A tryptophan forms the floor of the pocket in FK506-binding protein, the target here, with other aromatic side chains around it and charged residues and a glycine-rich loop at the rim. The binder was a nanobody, altered step by step, with each variant compared with the current lead. All structures were predicted, and every effect on binding was a judgment computed from the modelled interface, not a measurement.

Target sequence: MGGLIIEDLQEGFGKEAVKGKEITVHYTGWLENGTKFDSSLDRRQPLTITLGVGQVIKGWDEGFGGMKEGGKRKLTIPSEMGYGAHGAGGVIPPHATLIFEVELLKVYE

Starting nanobody: QVQLQESGGGLVQPGGSLRLSCAASGSTFNINSMGWYRQPPGKQREWVATIYYLGATKYADSVKGRFAISRDNAKNTVYLQMNDLKPEDTAVYYCNAFTIMGESWGQGTQVTVSS

Computed backbone of the complex, before any changes:
Amino acid sequence: MGGLIIEDLQEGFGKEAVKGKEITVHYTGWLENGTKFDSSLDRRQPLTITLGVGQVIKGWDEGFGGMKEGGKRKLTIPSEMGYGAHGAGGVIPPHATLIFEVELLKVYE
Amino acid sequence: QVQLQESGGGLVQPGGSLRLSCAASGSTFNINSMGWYRQPPGKQREWVATIYYLGATKYADSVKGRFAISRDNAKNTVYLQMNDLKPEDTAVYYCNAFTIMGESWGQGTQVTVSS
């Protein structure tokens, strides 16, 4: 699948995010036009997920791979790896490309 | 899993008001936005209003100035104040919650605006 763009903004030095592991992250997401649609920072509550199991969009499951604790990335996610042709929740329009800045806070065993 | 329960629907005369409520339960910790959709008889479901975690709101053109969405983050509850109701507002109203993991829908509550 082409189209996922991963840019390392800051290299981490801790444990590495791999499929099947729980990870805790902060994130902010925008639409291409600059509209912020979600941020864990706004809630002051980081998110814990199991990576690589379809709990989140495909662009996340693939985009965190190889990232280490303390790292930050910018992810540009095409709609087919995001919320697709239908969008979501009156927040994500159909066919939307998503831009995330993410920070990996913790990798669990 | 987020579970949503709507309440407050009913029968009202044109020009009247109703207030819908929707309480979220379950895994509510990452709810980013909540909102309302409606399905008029014989038509497709349509978006009505959305409110983000920090309180920013968006409305469909057909309800601007008549409906007001609000939320109580401590109670994980969203409200829709519907004023100056018209027969065209007759629909099943659905609550929606969006998280980065996906969206959840309520079962719906009937609003009927009729003389």

Numbering runs sequentially along each chain, without an antibody scheme. All replacements were in the binder.

The first step combined Y53F in CDR2 with M101A in CDR3. Tyr53 lay against the target's Asp42 and Arg43, and Met101 against its Leu47 and Gln55. What the pair did, basically, was reduce predicted binding. Phe53 kept only Arg43 and Ala101 merely grazed the target, so lost packing at either site could have been responsible.

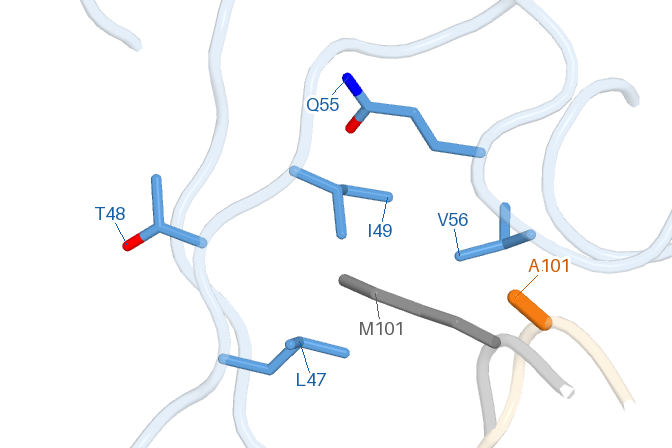
M101A near the target's Leu47, Gln55 and Val56, with the old side chain gray, the new one orange and target residues blue. Throughout, dashed lines are the polar contacts of just the one model drawn; only those that persist from model to model count as bonds in the text.

N32E and S33Q changed CDR1. Asn32 hydrogen-bonded to the target's Phe37 backbone and touched Asp38, while Ser33 hardly reached Gly89 and Val91. Following these replacements, predicted binding was enhanced, and the variant became the current lead. Glu32 formed a salt bridge with the target's Arg43, and the longer Gln33 took over the Phe37 backbone bond and rested on Val91. Together these gains apparently outweighed placing a carboxylate near the target's Asp38 and Asp42.

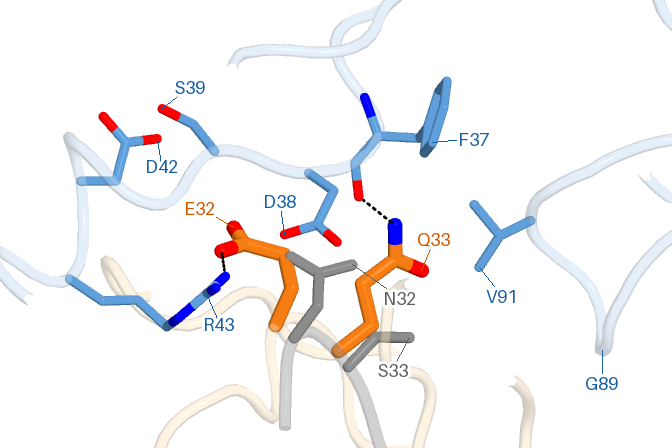
N32E and S33Q with the target's Phe37, Asp38, Asp42, Arg43 and Val91.

Next came L54N and F98L. Leu54 touched the target's Asp42, and Phe98 in CDR3 sat among its Phe37, Asp38, Tyr83, Ala88 and Ile92. The computed call was that binding was sharply down. Asn54 found no steady partner, and Leu98 lost Phe37 and Asp38. The binder's Ile100 also lost its backbone bond to Tyr83, suggesting that CDR3 shifted without the ring.

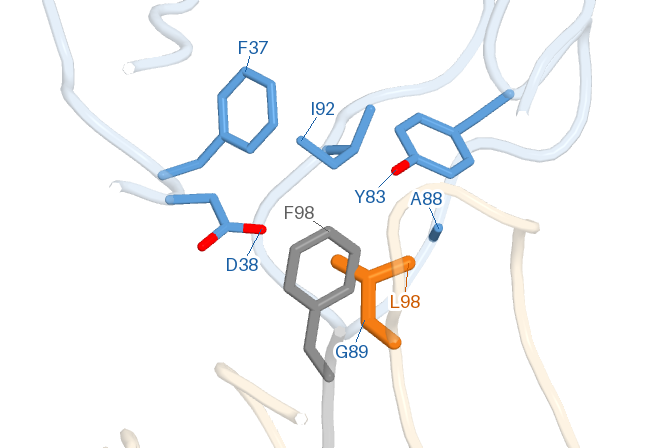
F98L among the target's Phe37, Asp38, Tyr83, Ala88 and Ile92.

F98Y was tried with T99R. Phe98 occupied that same niche, while Thr99 only brushed the target's Asp38 and Tyr83. The mutant was expected to bind more avidly than the current lead, and replaced it. Tyr98 kept the ring's packing, reached Gly89 and hydrogen-bonded to the target's Tyr83. Arg99 remained peripheral, making the new hydroxyl the likelier explanation, though it was not tested alone.

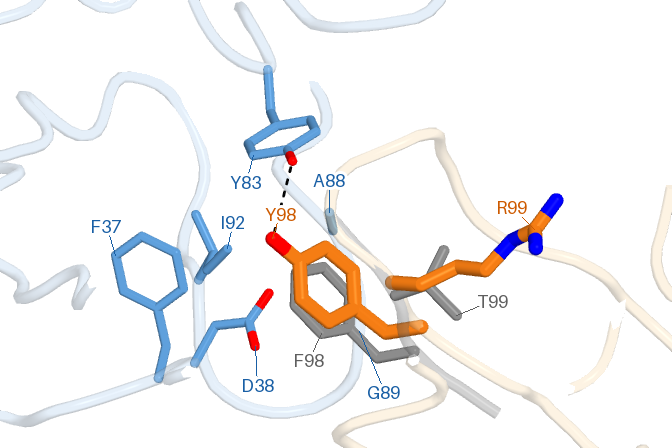
F98Y and T99R near the target's Asp38, Tyr83, Ala88 and Gly89.

F29L and T50K replaced a CDR1 residue with no steady target contact and a CDR2 residue just within reach of the target's Gly90 and Val91. It seemed that they left predicted affinity much lower. No reliable binding arrangement emerged. A long, charged lysine may have crowded the glycine-rich loop, or losing Phe29 may have changed CDR1's shape.

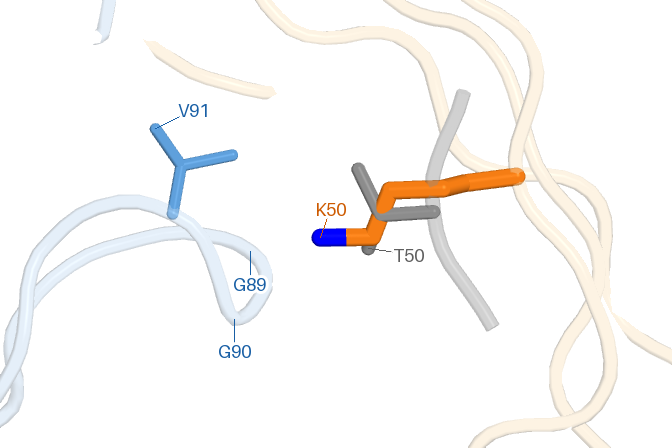
T50K beside the target's Gly89, Gly90 and Val91.

Y98H and M101Y both altered CDR3. Tyr98 supplied ring packing and the bond to the target's Tyr83, whereas Met101 by now only skimmed the area around its Leu47 and Val56. In essence, the pair cut predicted binding heavily. The complex could not be modelled with confidence. The smaller, more polar histidine may have filled the niche poorly, or Tyr101 may have been too bulky.

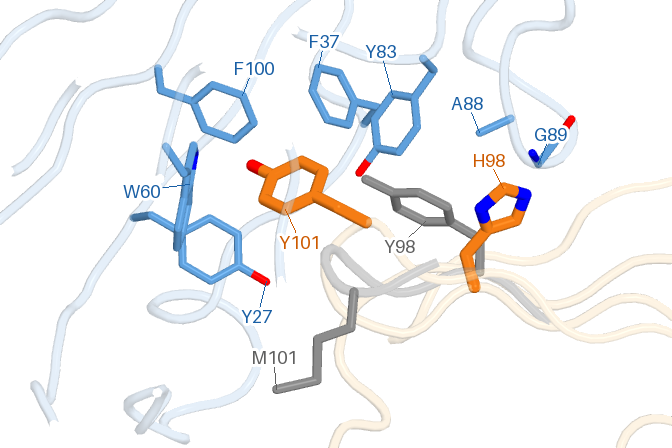
Y98H and M101Y, laid onto the earlier design's pose, near the target's Phe37, Trp60 and Tyr83.

The next step paired F29S with Y52L. Phe29 had no steady target partner, while Tyr52 touched the target's Lys36, Phe37 and Val91 and hydrogen-bonded to the Lys36 backbone. After the change, modelled binding was enhanced, and this became the current lead. Ser29 came faintly within reach of Arg43 and Gln45, and Leu52 kept only Phe37. However, the binder's Trp47 and Thr50 now rested on the target's Gly90, and Tyr53 on its Asp42. Smaller side chains perhaps let the surfaces settle closer.

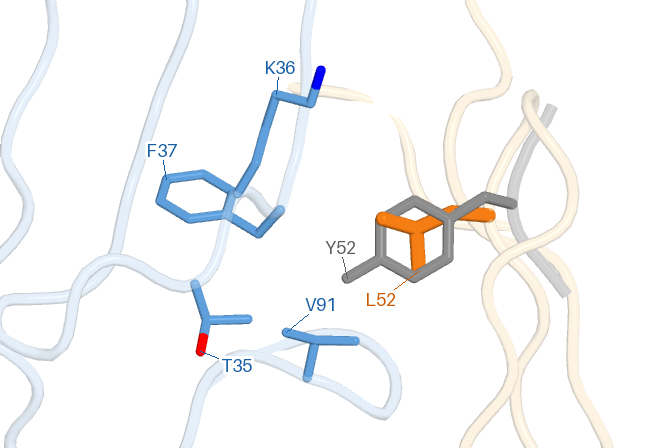
Y52L beside the target's Lys36, Phe37 and Val91.

L54W and Y98R were made in this lead, where Leu54 touched the target's Asp42 and Tyr98 its Asp38, Tyr83, Ala88 and Ile92. The prediction came back with binding far down. Trp54 moved to Phe37, and Arg98 retained only packing on Tyr83 and Ala88. The binder gained hydrogen bonds to the Gly89 backbone but lost Glu32's salt bridge and Gln33's bond to Phe37, suggesting that it had tilted away from those anchors.

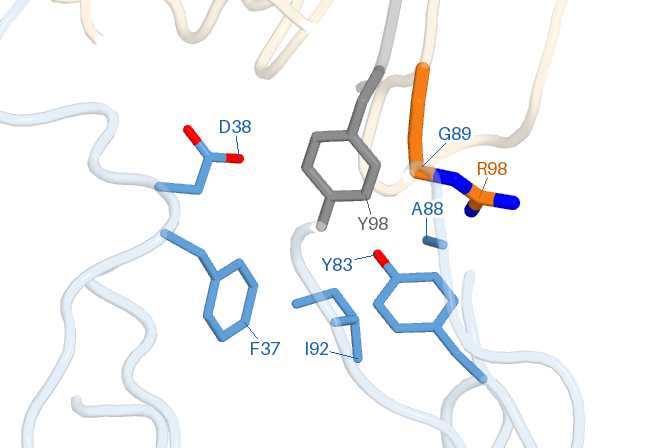
Y98R near the target's Asp38, Tyr83, Ala88 and Ile92.

N30W came with E103T. Asn30 lay on the target's Leu47, and Glu103 in CDR3 touched its Ala88 and hydrogen-bonded to the Gly89 backbone. This mutant was predicted to bind far less avidly than the current lead. Trp30 still lay on Leu47, but Thr103 scarcely reached the loop. Threonine was probably too short for that bond, although tryptophan's bulk may also have mattered.

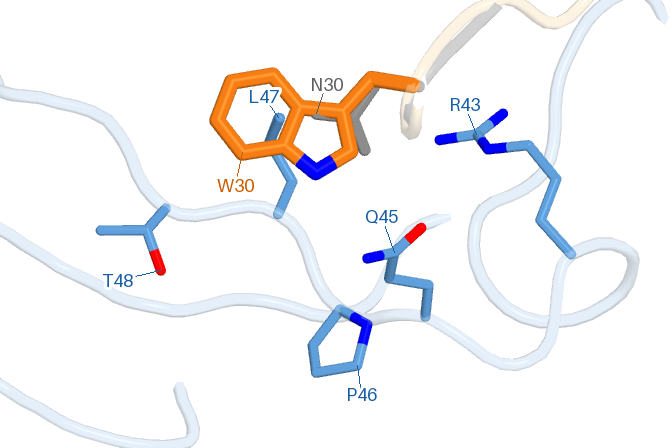
N30W near the target's Gln45, Pro46 and Leu47.

N30D and L54V changed the residues resting on the target's Leu47 and Asp42, respectively. They appeared to leave predicted affinity about where it was, and were not carried forward. Asp30 and Val54 kept the same partners, so modest changes in charge or size seemed tolerable at these edges.

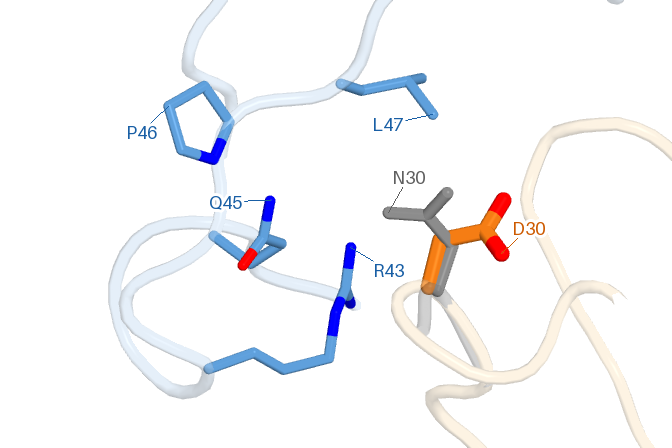
N30D near the target's Arg43, Gln45 and Leu47.

Q33I was combined with I100T. Gln33 hydrogen-bonded to the target's backbone at Phe37, Gly90 and Val91. Ile100 reached into the pocket against the target's Tyr27, Val56, Trp60 and Phe100, its backbone bonded to Tyr83. What this did, basically, was greatly reduce predicted binding. Ile33 still touched Val91 but had no amide for hydrogen bonding, and the smaller, polar Thr100 lost the aromatic contacts and the Tyr83 bond. Either loss could have been costly.

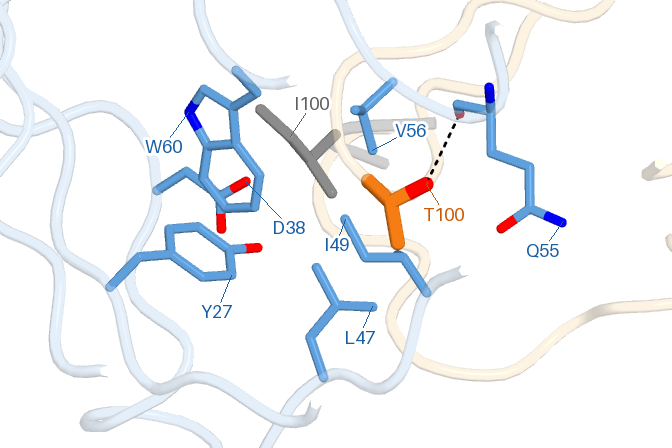
I100T near the target's Tyr27, Val56 and Trp60.

Y53I and L54T altered neighbours in CDR2. Both old residues touched the target's Asp42, and Tyr53 also lay against its Arg43. Following the pair, computed binding was greatly reduced, with no dependable placement of the binder. Since valine, which resembles threonine in shape, had been tolerated at 54, suspicion fell more on losing the flat ring against Arg43.

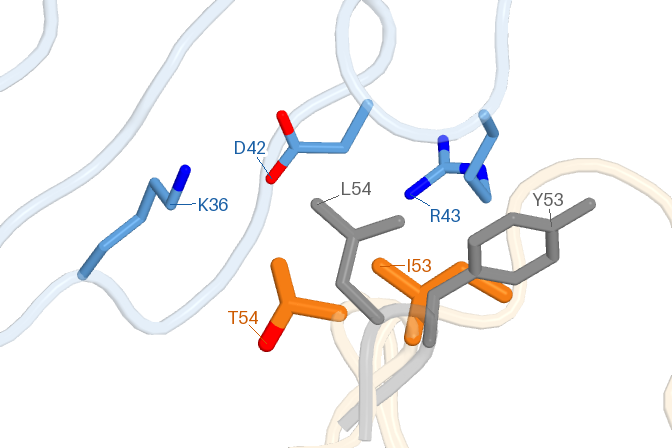
Y53I and L54T, laid onto the earlier design's pose, near the target's Asp42 and Arg43.

L52I and I100T replaced the leucine on the target's Phe37 and the isoleucine in its pocket. The computational call had binding steeply down, and the binder's position was uncertain. This echoed the earlier Thr100 variant, consistent with a hydroxyl being ill suited to a greasy cavity.

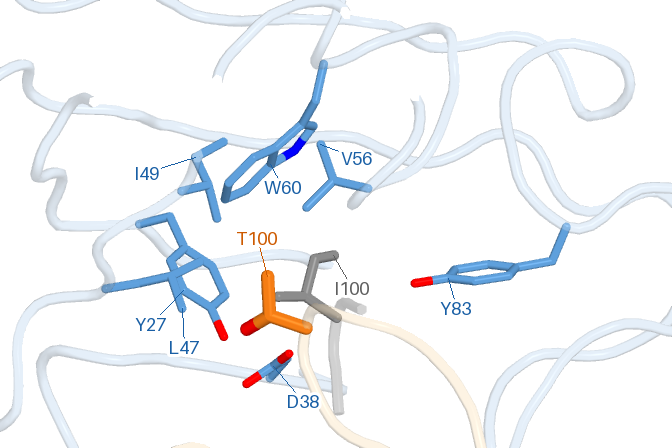
I100T, laid onto the earlier design's pose, near the target's Tyr27, Trp60 and Tyr83.

L52I was then paired with E103S, changing the residues against the target's Phe37 and its Ala88 and Gly89, respectively. The mutant was expected to bind less avidly than the current lead. Ile52 left Phe37 and only grazed Lys36 and Val91, while Ser103 made no steady contact. Isoleucine's earlier branching and serine's shortness plausibly both cost reach.

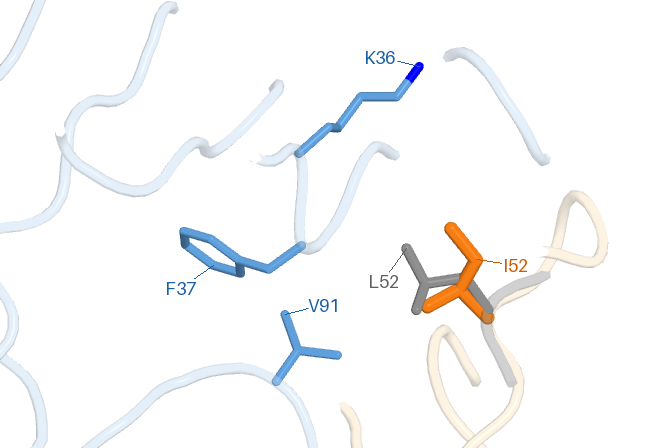
L52I near the target's Lys36, Phe37 and Val91.

N30Q and I100R changed the residue on the target's Leu47 and the one against its Trp60. Predicted affinity seemed to end up far lower, and no convincing complex formed. Burying a long, charged arginine among aromatic rings was a likelier cause than slightly lengthening an amide at the edge.

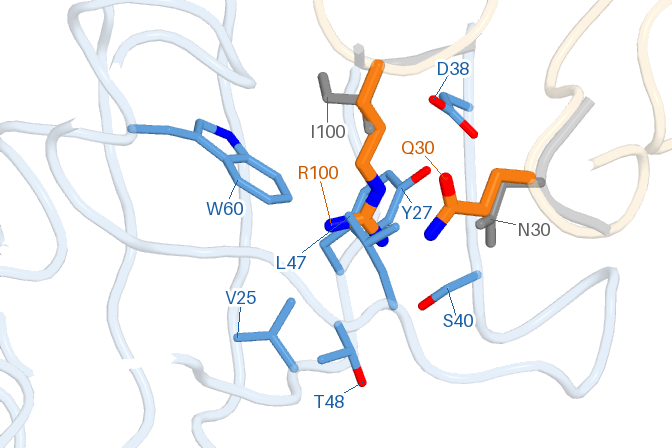
I100R and N30Q, laid onto the earlier design's pose, near the target's Tyr27, Leu47 and Trp60.

Y98R and I100T together replaced the CDR3 residues that hydrogen-bonded to the target's Tyr83 and packed in and beside its pocket. Their basic effect was a large drop in predicted binding, without a trustworthy model of the complex. Removing both the ring and the hydrophobic plug presumably left CDR3 little to hold on with.

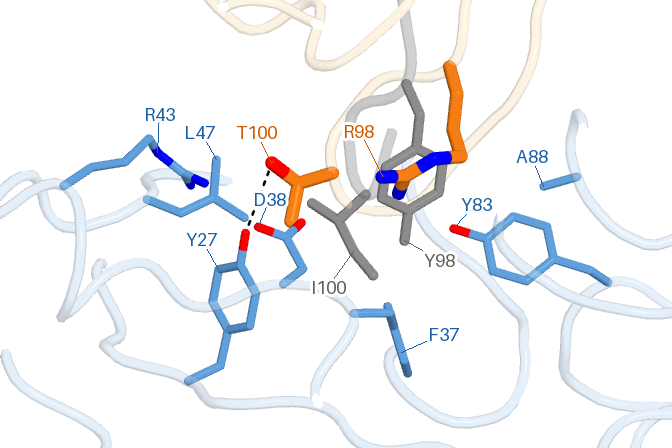
Y98R and I100T near the target's Tyr27, Phe37, Asp38 and Tyr83.

Y53E and E103I acted on separate parts of the rim, Tyr53 at the target's Asp42 and Arg43, and Glu103 at its Ala88 and Gly89. Afterwards, modelled binding was much reduced, and the binder had no well-defined position. Glu53 might have been repelled by Asp42, and isoleucine's side chain could not hydrogen-bond to Gly89.

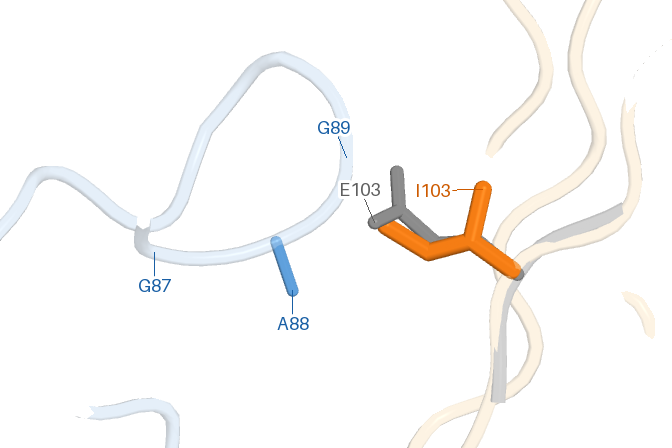
E103I, laid onto the earlier design's pose, beside the target's Gly87, Ala88 and Gly89.

Q33M and I100D replaced the glutamine bonded to the target's backbone and the isoleucine in its aromatic pocket. The call was that predicted binding was far down, with no credible docking. Methionine lacked glutamine's amide, and aspartate would probably have paid heavily to shed its water inside the pocket.

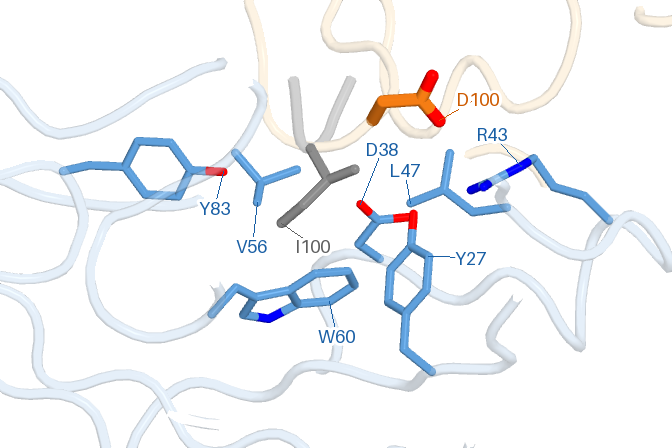
I100D, laid onto the earlier design's pose, near the target's Tyr27, Val56 and Trp60.

The best design overall carried F29S, N32E, S33Q, Y52L, F98Y and T99R. It was predicted to bind far better than the starting nanobody, with a confidently modelled interface.

Final nanobody: QVQLQESGGGLVQPGGSLRLSCAASGSTSNIEQMGWYRQPPGKQREWVATILYLGATKYADSVKGRFAISRDNAKNTVYLQMNDLKPEDTAVYYCNAYRIMGESWGQGTQVTVSS

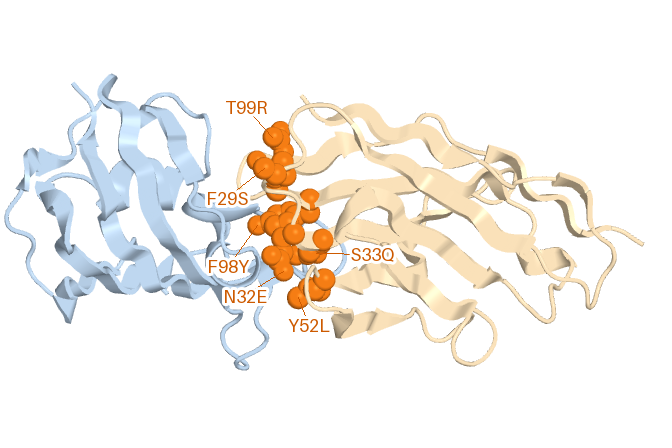
The whole final complex, with the target pale blue, the binder pale orange and side chains differing from the start as orange spheres.

Because replacements came in pairs, individual roles remained inferences. At the centre, the predictions favored hydrophobic Ile100 against the target's Tyr27, Val56, Trp60 and Phe100, and a six-membered ring at binder position 98, preferably tyrosine bonded to the target's Tyr83. Around the rim, they favored polar side chains with enough reach: Gln33 to the target's Phe37, Gly90 and Val91 backbone, Glu32 to its Arg43, and Glu103 to its Gly89. In CDR2, they favored Leu52 on the target's Phe37 and Tyr53 across its Asp42 and Arg43, while binder positions 30 and 54 tolerated conservative changes.

The changes to avoid, as predicted, were polar or charged residues at binder position 100, leucine, histidine or arginine at 98, loss of the ring at 53, and side chains at 33 or 103 unable to hydrogen-bond to the target's backbone.